The target is an ester cyclase from Tabrizicola sp. TH137.

Target sequence: MRIFYETFNQNDPNLLDQIIAEDWVHIPAGQGEEPGREGFKKMIPGFAATFADGNLVIEDIVQEGNKVAVRSTYTAKQIGPFAGFPAKGREFTIMTIDIHEFNEEGMVQTTWHLEDWLGGLFQMGAFEQ

Starting minibinder: MYKLKVLASLERNGNTFRVVEVTDKKGRKYYFSTMKTPEGFAAGPISEETAEQYKRMLEELQQ

Structure prediction before any mutation:
């Protein structure tokens, strides 16, 4: 499970091969994202081009059965356009929550995820003149 | 049944930004920031205090 978060901290999509299933689904998915693990890996370079120095820190973990809920803090610096707003080079910190569901092989089969991107956009200065 | 109330909404650059309140069957209230873009939908759980702050900020931007 820590490997999932290290993927983003190390910007190494191949770490996902150790933790998520080939037909893994994350909900919601990005617009135009191809299905499965390999489709998600293709989105990572664009994310890295948008946010520099990204750091996901696990703050809390709750497990019940085959589901694990993870509360994290994501800190990064906007260096590329995001949601139609130009980068101002600002750091931001947002809360994220993921619920991972494991299959019988011990791999993550589904991830539901939420992030406070509106709060992030305020910190990035998106709405400042 | 859950009740959803939009506390504030802003359309900007082809995106929709909202602050929402969700009330469960026991009357407990939960708050979310939401963003809908051409690339997809994002939502984040936030505190009541943060929801009030974002609500005021979005309302100022509509003026």
């Amino acid at each position: 499970m820590r490997i999932f978060y290290e993927t983003f901290n190390q910007n190494d999509p191949n770490l996902l091969d150790q933790i998520i299933a080939e037909d893994w689904v994350h909900i919601p998915a990005g617009q135009g994202e191809e299905p499965g693990r390999e489709g998600f890996k293709k989105m990572i370079p664009g994310f890295a081009a948008t946010f520099a120095d990204g750091n996901l820190v696990i703050e809390d973990i709750v497990q019940e059965g085959n589901k694990v809920a993870v509360r994290s803090t994501y800190t990064a610096k906007q260096i590329g356009p995001f949601a139609g707003f130009p980068a101002k080079g600002r750091e931001f910190t947002i809360m994220t929550i993921d619920i991972h569901e494991f299959n019988e092989e011990g791999m993550v089969q589904t991830t539901w995820h939420l992030e406070d991107w509106l709060g992030g956009l305020f910190q990035m200065g998106a709405f400042e003149q | 049944m859950y009740k959803l109330k939009v506390l504030a909404s802003l359309e900007r650059n082809g995106n929709t930004f909202r602050v929402v309140e969700v009330t469960d069957k026991k009357g407990r209230k939960y708050y979310f920031s939401t963003m809908k873009t051409p690339e997809g939908f994002a939502a984040g759980p936030i505190s009541e205090e943060t929801a009030e702050q974002y609500k005021r900020m979005l309302e100022e931007l509509q003026q």

All structures and effects on binding here come from computation, not experiment.

Trial 1 is M35Y+E39Y+A43S, which changes the binder's third strand, its fourth strand and the loop between them. The starting design is the reference until something beats it, and it has no reliable docked position, so there are no old contacts to describe. The result is a looser predicted binder than the reference. It has no reliable position either, which leaves the drop unexplained.

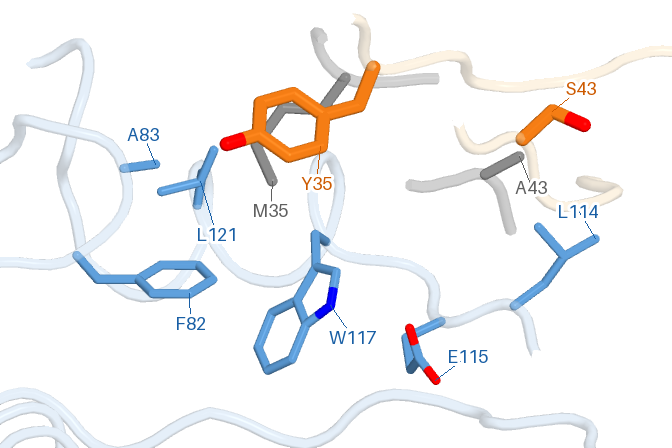
M35Y and A43S, with old side chains in gray, new ones in orange, and target residues including Phe82, Leu114 and Trp117 in blue. Each close-up shows one of several predicted models, with close polar atoms joined by dashes; some don't hold up in repeat predictions, and the text doesn't count them.

Trial 2, F17N+L61F, removes an aromatic ring from the binder's second strand and adds one to its helix, again with no known contacts to go on. The change is predicted to hurt binding. The placement stays uncertain, and neither edit can be singled out.

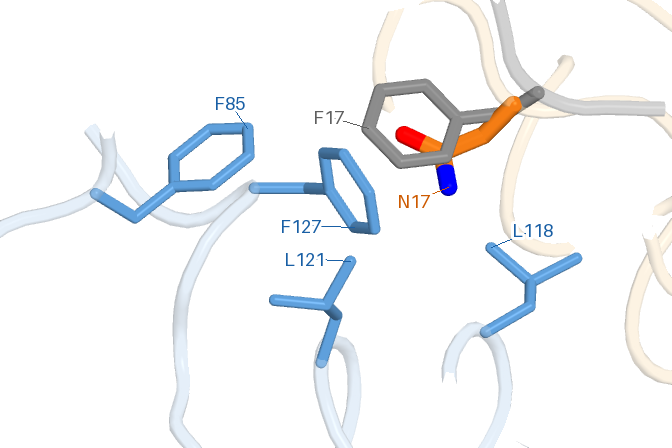
F17N with target Phe85, Leu118, Leu121 and Phe127.

Trial 3 is A43V, enlarging a fourth-strand alanine that has no assigned partner yet. In the prediction it helps binding greatly, and the variant becomes the reference. There is now a well-defined complex, in which binder Val43 rests against target Leu114 and makes a backbone-to-backbone hydrogen bond with target Glu115. Valine favors strand geometry and adds nonpolar surface, so it plausibly helps this strand pair with the target's.

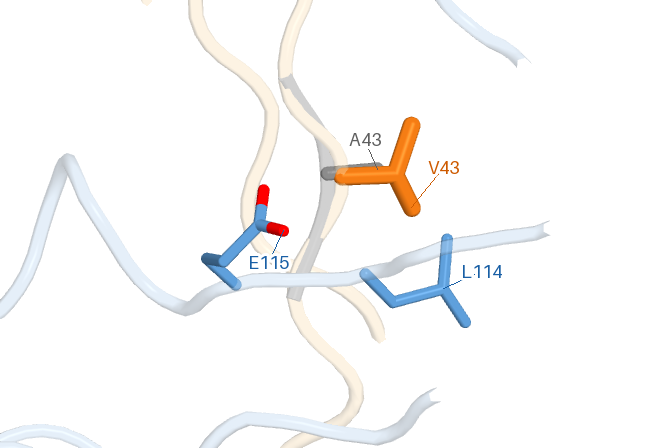
A43V beside target Leu114 and Glu115.

Trial 4, M57R, replaces a helix methionine that lies against target Phe122. The variant shows a gain in predicted affinity and is carried forward. Binder Arg57 still touches Phe122, while binder Met35 loses contact with target Phe82. Arginine may cover the ring with its aliphatic stem and leave its charge in water, but the contacts don't really explain the gain.

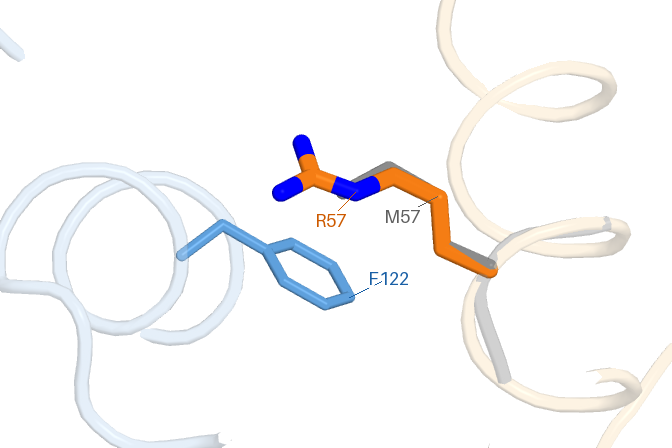
M57R next to target Phe122.

Trial 5 is V43K+G44Y+R57N. Binder Val43 and Gly44 both hydrogen bond to the backbone of target Glu115, with Val43 also touching target Leu114, and binder Arg57 meets target Phe122. Set against the reference, this is a far weaker binder in the model. It no longer docks convincingly. A tyrosine replacing glycine where the backbones meet could crowd the pairing, though the other edits may contribute.

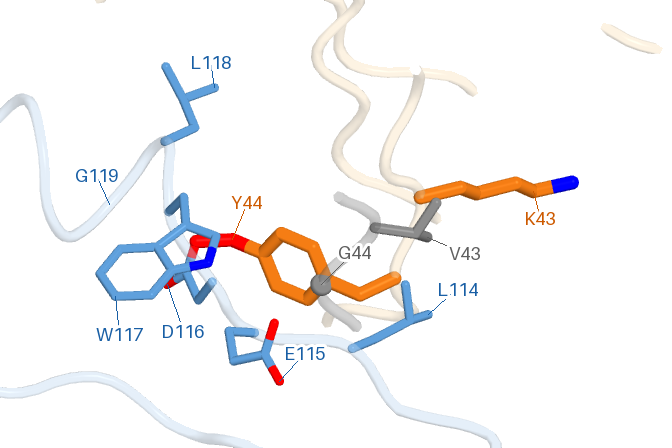
G44Y and V43K along target residues Leu114 to Gly119.

Trial 6, E39D, shortens a binder loop residue whose backbone hydrogen bonds to that of target Gln31. Predicted binding is essentially preserved, and the reference keeps Glu39. Asp39 makes the same bond, as seems reasonable for an edit that retains the charge at a main-chain contact.

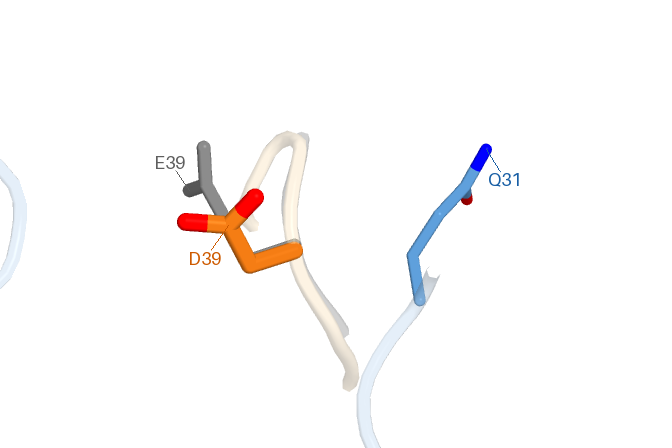
E39D beside target Gln31.

Trial 7 is N13F+N15I+R18I. Binder Asn13 hydrogen bonds to the backbone of target Gly84 and touches target Phe85, binder Asn15 bonds to the backbone of target Ala83, and binder Arg18 grazes target Leu118. The resulting design is predicted to bind far more loosely than the reference. No dependable complex emerges. Phenylalanine and isoleucine side chains cannot supply the asparagines' hydrogen bonds, which may matter, but so may their shapes.

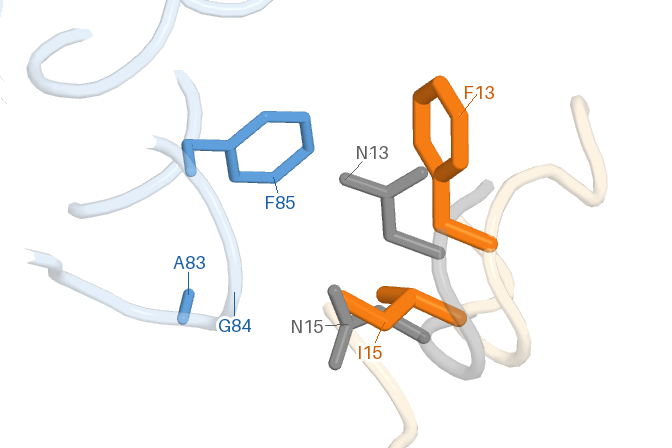
N13F and N15I at target Ala83, Gly84 and Phe85.

Trial 8, N15S+V43A+G44S, alters the binder asparagine bonded to target Ala83, the valine on target Leu114, and the glycine paired with target Glu115. The change hurts computed binding badly. Binder Ser15 only brushes Ala83, Ala43 keeps its backbone bond but leaves Leu114, and Ser44 trades the Glu115 bond for contact with target Asp116. Binder Pro45 and Tyr54 lose target Leu114 and Leu118 respectively, while binder Met35 and Thr37 pick up target Leu121 and Ala83. The binder seems to shift, with new packing that fails to repay the lost interactions.

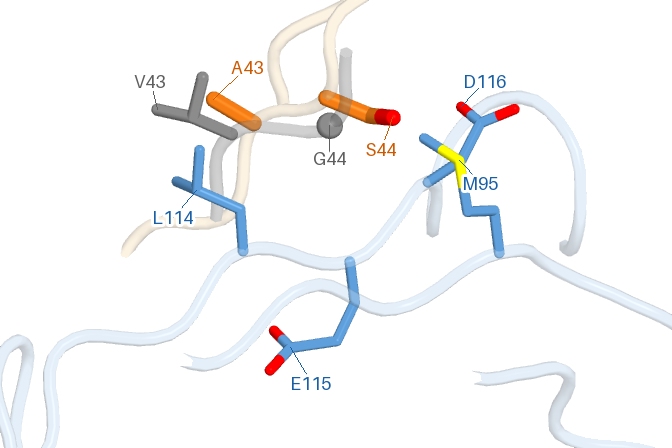
G44S and V43A with target Met95, Leu114, Glu115 and Asp116.

Trial 9 is F17W. Binder Phe17 sits among target Phe85, Leu118, Leu121 and Phe127, a thoroughly hydrophobic patch. On evaluation, the edit sharply reduces predicted binding. The variant has no trustworthy placement, and since this is a lone edit, the loss belongs to position 17. The likely reason is that the space fits a phenyl ring and cannot take the larger indole.

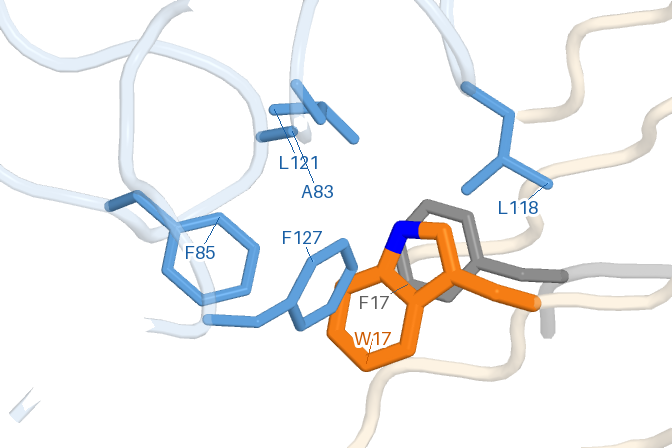
F17W among target Ala83, Phe85, Leu118, Leu121 and Phe127.

Trial 10, N13L+E39K, changes two binder loops. Asn13 bonds to the backbone of target Gly84 and touches target Phe85, while Glu39 pairs with the backbone of target Gln31. The variant gains modelled affinity and becomes the reference. Binder Leu13 gives up the hydrogen bond and lies against Gly84 and Phe85, Lys39 keeps its backbone bond, and binder Met35 regains target Phe82. Leucine may suit this aromatic-rich target loop, although its effect can't be separated from the charge reversal.

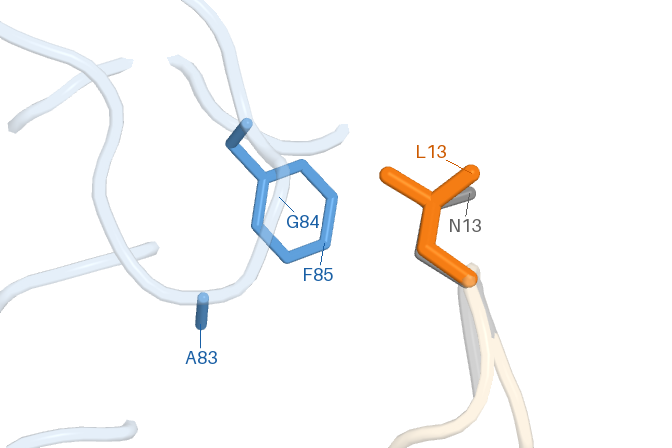
N13L beside target Ala83, Gly84 and Phe85.

Trial 11 is S33I, at a third-strand serine that hydrogen bonds to target Asp116 and touches target Leu118. Compared with the reference, the variant is expected to be a much weaker binder. Its position on the target becomes uncertain. Isoleucine removes the hydroxyl and adds branched bulk, so it probably deprives the aspartate of a partner while crowding the site.

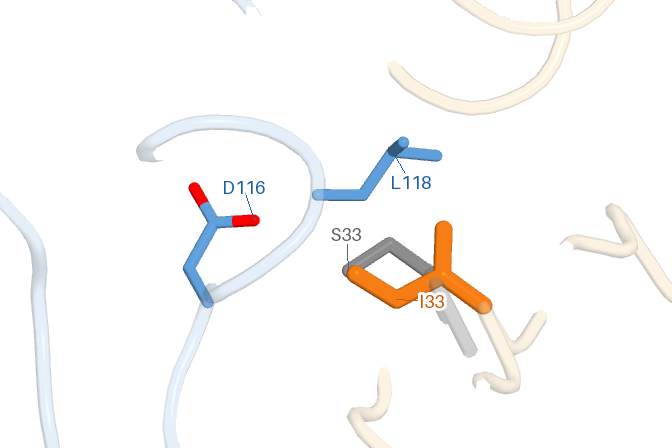
S33I with target Asp116 and Leu118.

Trial 12 is R12V+G44R+R57Q. Binder Arg12 lies against target Phe85 and Phe127, Gly44 pairs with target Glu115, and Arg57 contacts target Phe122. Predicted binding is severely impaired, with no clear docking left. Once again a large side chain replaces Gly44 and could push the strands apart, but removing the arginines from their aromatic partners may also cost something.

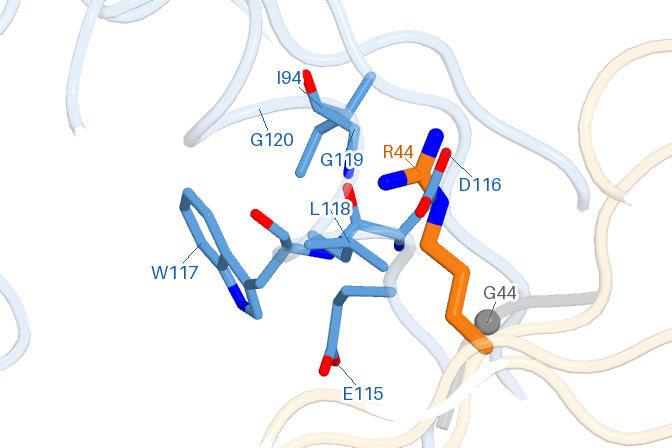
G44R, with the variant laid onto the earlier design's pose, near target Ile94 and Glu115 to Gly120.

Trial 13, A42E+V43A+P45L, reworks the binder's fourth strand. Ala42 touches target Trp117, Val43 touches target Leu114 and bonds to target Glu115, and Pro45 sits on target Met95 and Leu114. The result is a tighter predicted binder, and all three edits enter the reference. Binder Glu42 keeps the Trp117 contact, though it sits near the like charge of Glu115, and Ala43 retains only the backbone bond. Leu45 reaches target Ile97, and binder Ile46 now meets target Asp116. The new packing, perhaps with a more regular strand once proline is gone, may make the valine dispensable. No single edit can take the credit.

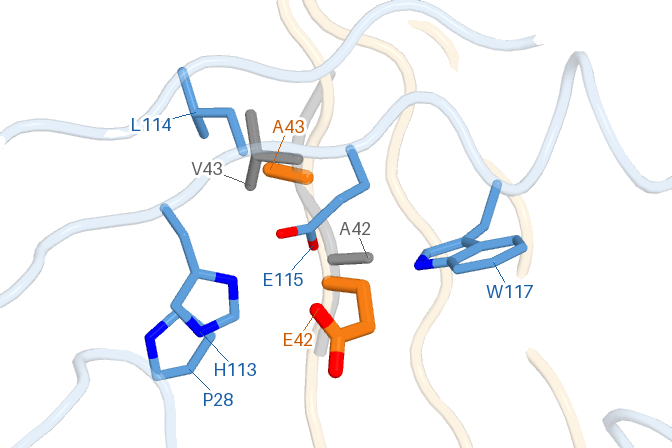
A42E and V43A with target Pro28, His113, Leu114, Glu115 and Trp117.

Trial 14 is R18Q+A43R+R57H. Binder Arg18 skims target Leu118, Ala43 pairs with target Glu115, and Arg57 leans on target Phe122. The change is about neutral for predicted binding and is not kept. Each new residue makes the same contact as the old one. These positions appear tolerant in this background, though opposing effects could be cancelling.

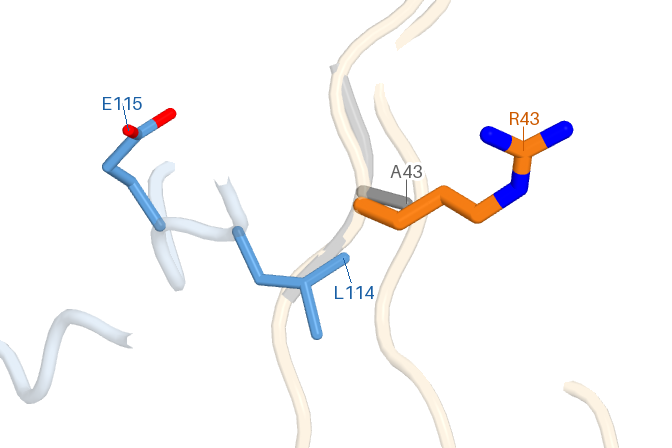
A43R beside target Leu114 and Glu115.

Trial 15, F17M+A43L+L61G, changes the binder phenylalanine in the hydrophobic patch, the alanine paired with target Glu115, and a helix leucine touching target Phe127. In the computation, it does major harm to binding. The binder can no longer be placed with confidence. Losing both the ring and the leucine plausibly strips the packing around Phe127, and glycine may loosen the helix. Position 43 is a less likely culprit, having accommodated alanine, valine and arginine.

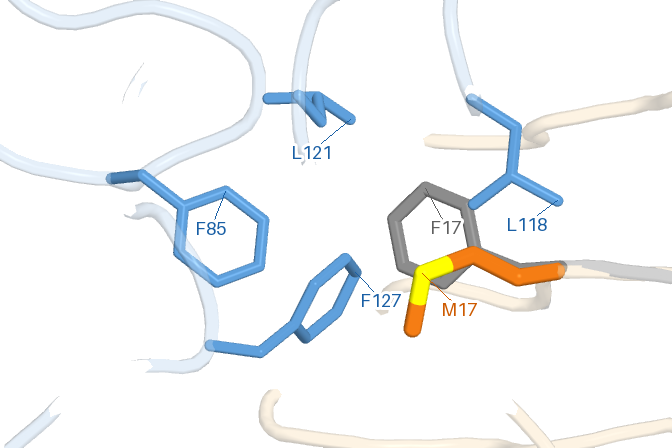
F17M, with the variant laid onto the earlier design's pose, among target Phe85, Leu118, Leu121 and Phe127.

Trial 16 is R57K, at the helix arginine that rests on target Phe122. The variant shows no real change in predicted affinity, so the reference keeps Arg57. Lysine touches the same ring, presumably because it offers a similar aliphatic stem and charged tip.

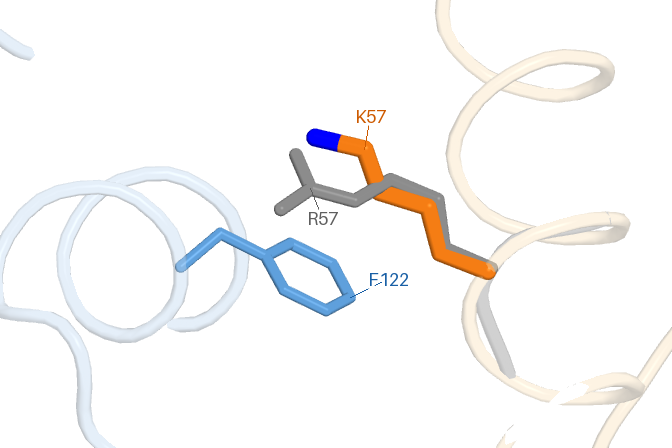
R57K next to target Phe122.

Trial 17 is L13N+G44M+I46V. Binder Leu13 covers target Gly84 and Phe85, Gly44 bonds to target Glu115, and Ile46 touches target Asp116. Against the reference, this is modelled as a far weaker binder. It has no settled binding mode. Earlier references dock well with Asn13, so suspicion falls mainly on Gly44. Every variant replacing that glycine fares much worse, although none changes it alone.

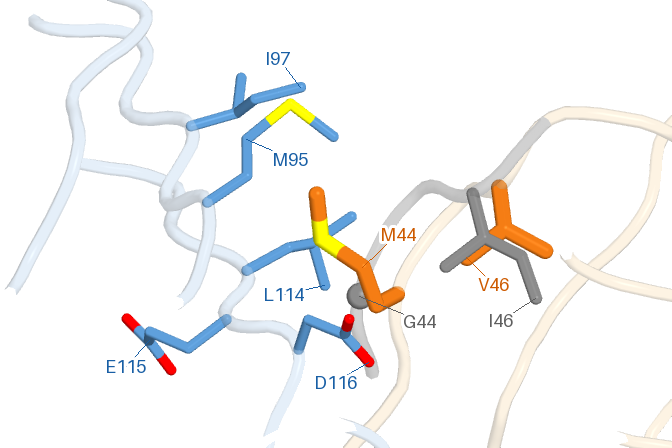
G44M and I46V with target Met95, Ile97, Leu114, Glu115 and Asp116.

Trial 18, N15Y+F17W, enlarges two second-strand residues: the asparagine bonded to target Ala83 and the phenylalanine in the target's hydrophobic patch. Predicted binding is heavily impaired, and the docking is too uncertain to read contacts from. F17W alone already causes a large loss, so the tyrosine evidently fails to rescue it, but its own effect is unknown.

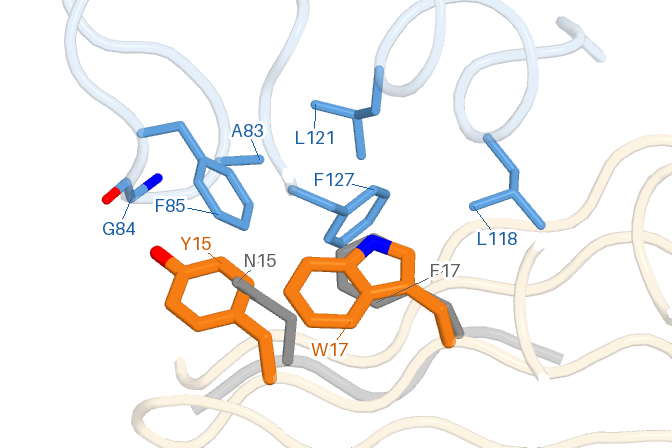
F17W and N15Y with target Ala83, Gly84, Phe85, Leu118, Leu121 and Phe127.

The best design overall is the one from trial 13, predicted to bind far better than the start and with a confidently modelled interface. It carries N13L+E39K+A42E+P45L+M57R, with position 43 back at its original alanine.

Final sequence: MYKLKVLASLERLGNTFRVVEVTDKKGRKYYFSTMKTPKGFEAGLISEETAEQYKRRLEELQQ

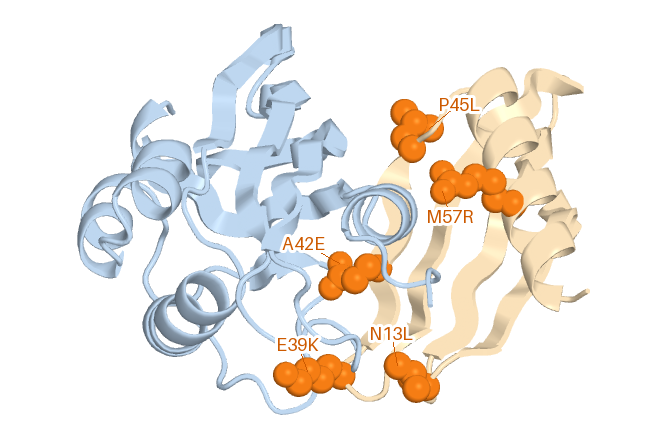
The whole final complex, with the target in pale blue, the binder in pale orange, and side chains that differ from the start as orange spheres.

For this target, the predictions favor a binder that combines backbone pairing with closely fitted hydrophobic packing. Binder positions 43 and 44 pair with target Glu115, and glycine is the safest choice at 44. The side chain at 43 depends on context: valine establishes the complex in the starting design, while alanine suffices alongside Glu42 on target Trp117 and Leu45 on target Ile97.

The packing centers on binder Phe17, among target Phe85, Leu118, Leu121 and Phe127. Around it, the favored design has Leu13 on target Gly84 and Phe85, Met35 on target Phe82 and Trp117, Leu58 on target Leu118 and Phe122, and Leu10, Arg12 and Leu61 on target Phe127. Arginine or lysine at 57 serves against target Phe122. The polar anchors are binder Ser33 and Tyr54, both bonded to target Asp116, and Asn15, bonded to the backbone of target Ala83. Positions 10, 54 and 58 are never edited, so their roles rest on the modelled contacts alone.

The predictions argue most directly against tryptophan at 17 and isoleucine at 33. Combined edits also suggest leaving Gly44 and Asn15 alone and keeping the hydrophobic cover on target Phe127. There appears to be more freedom at binder positions 18 and 39, where contact is glancing or runs through the backbone.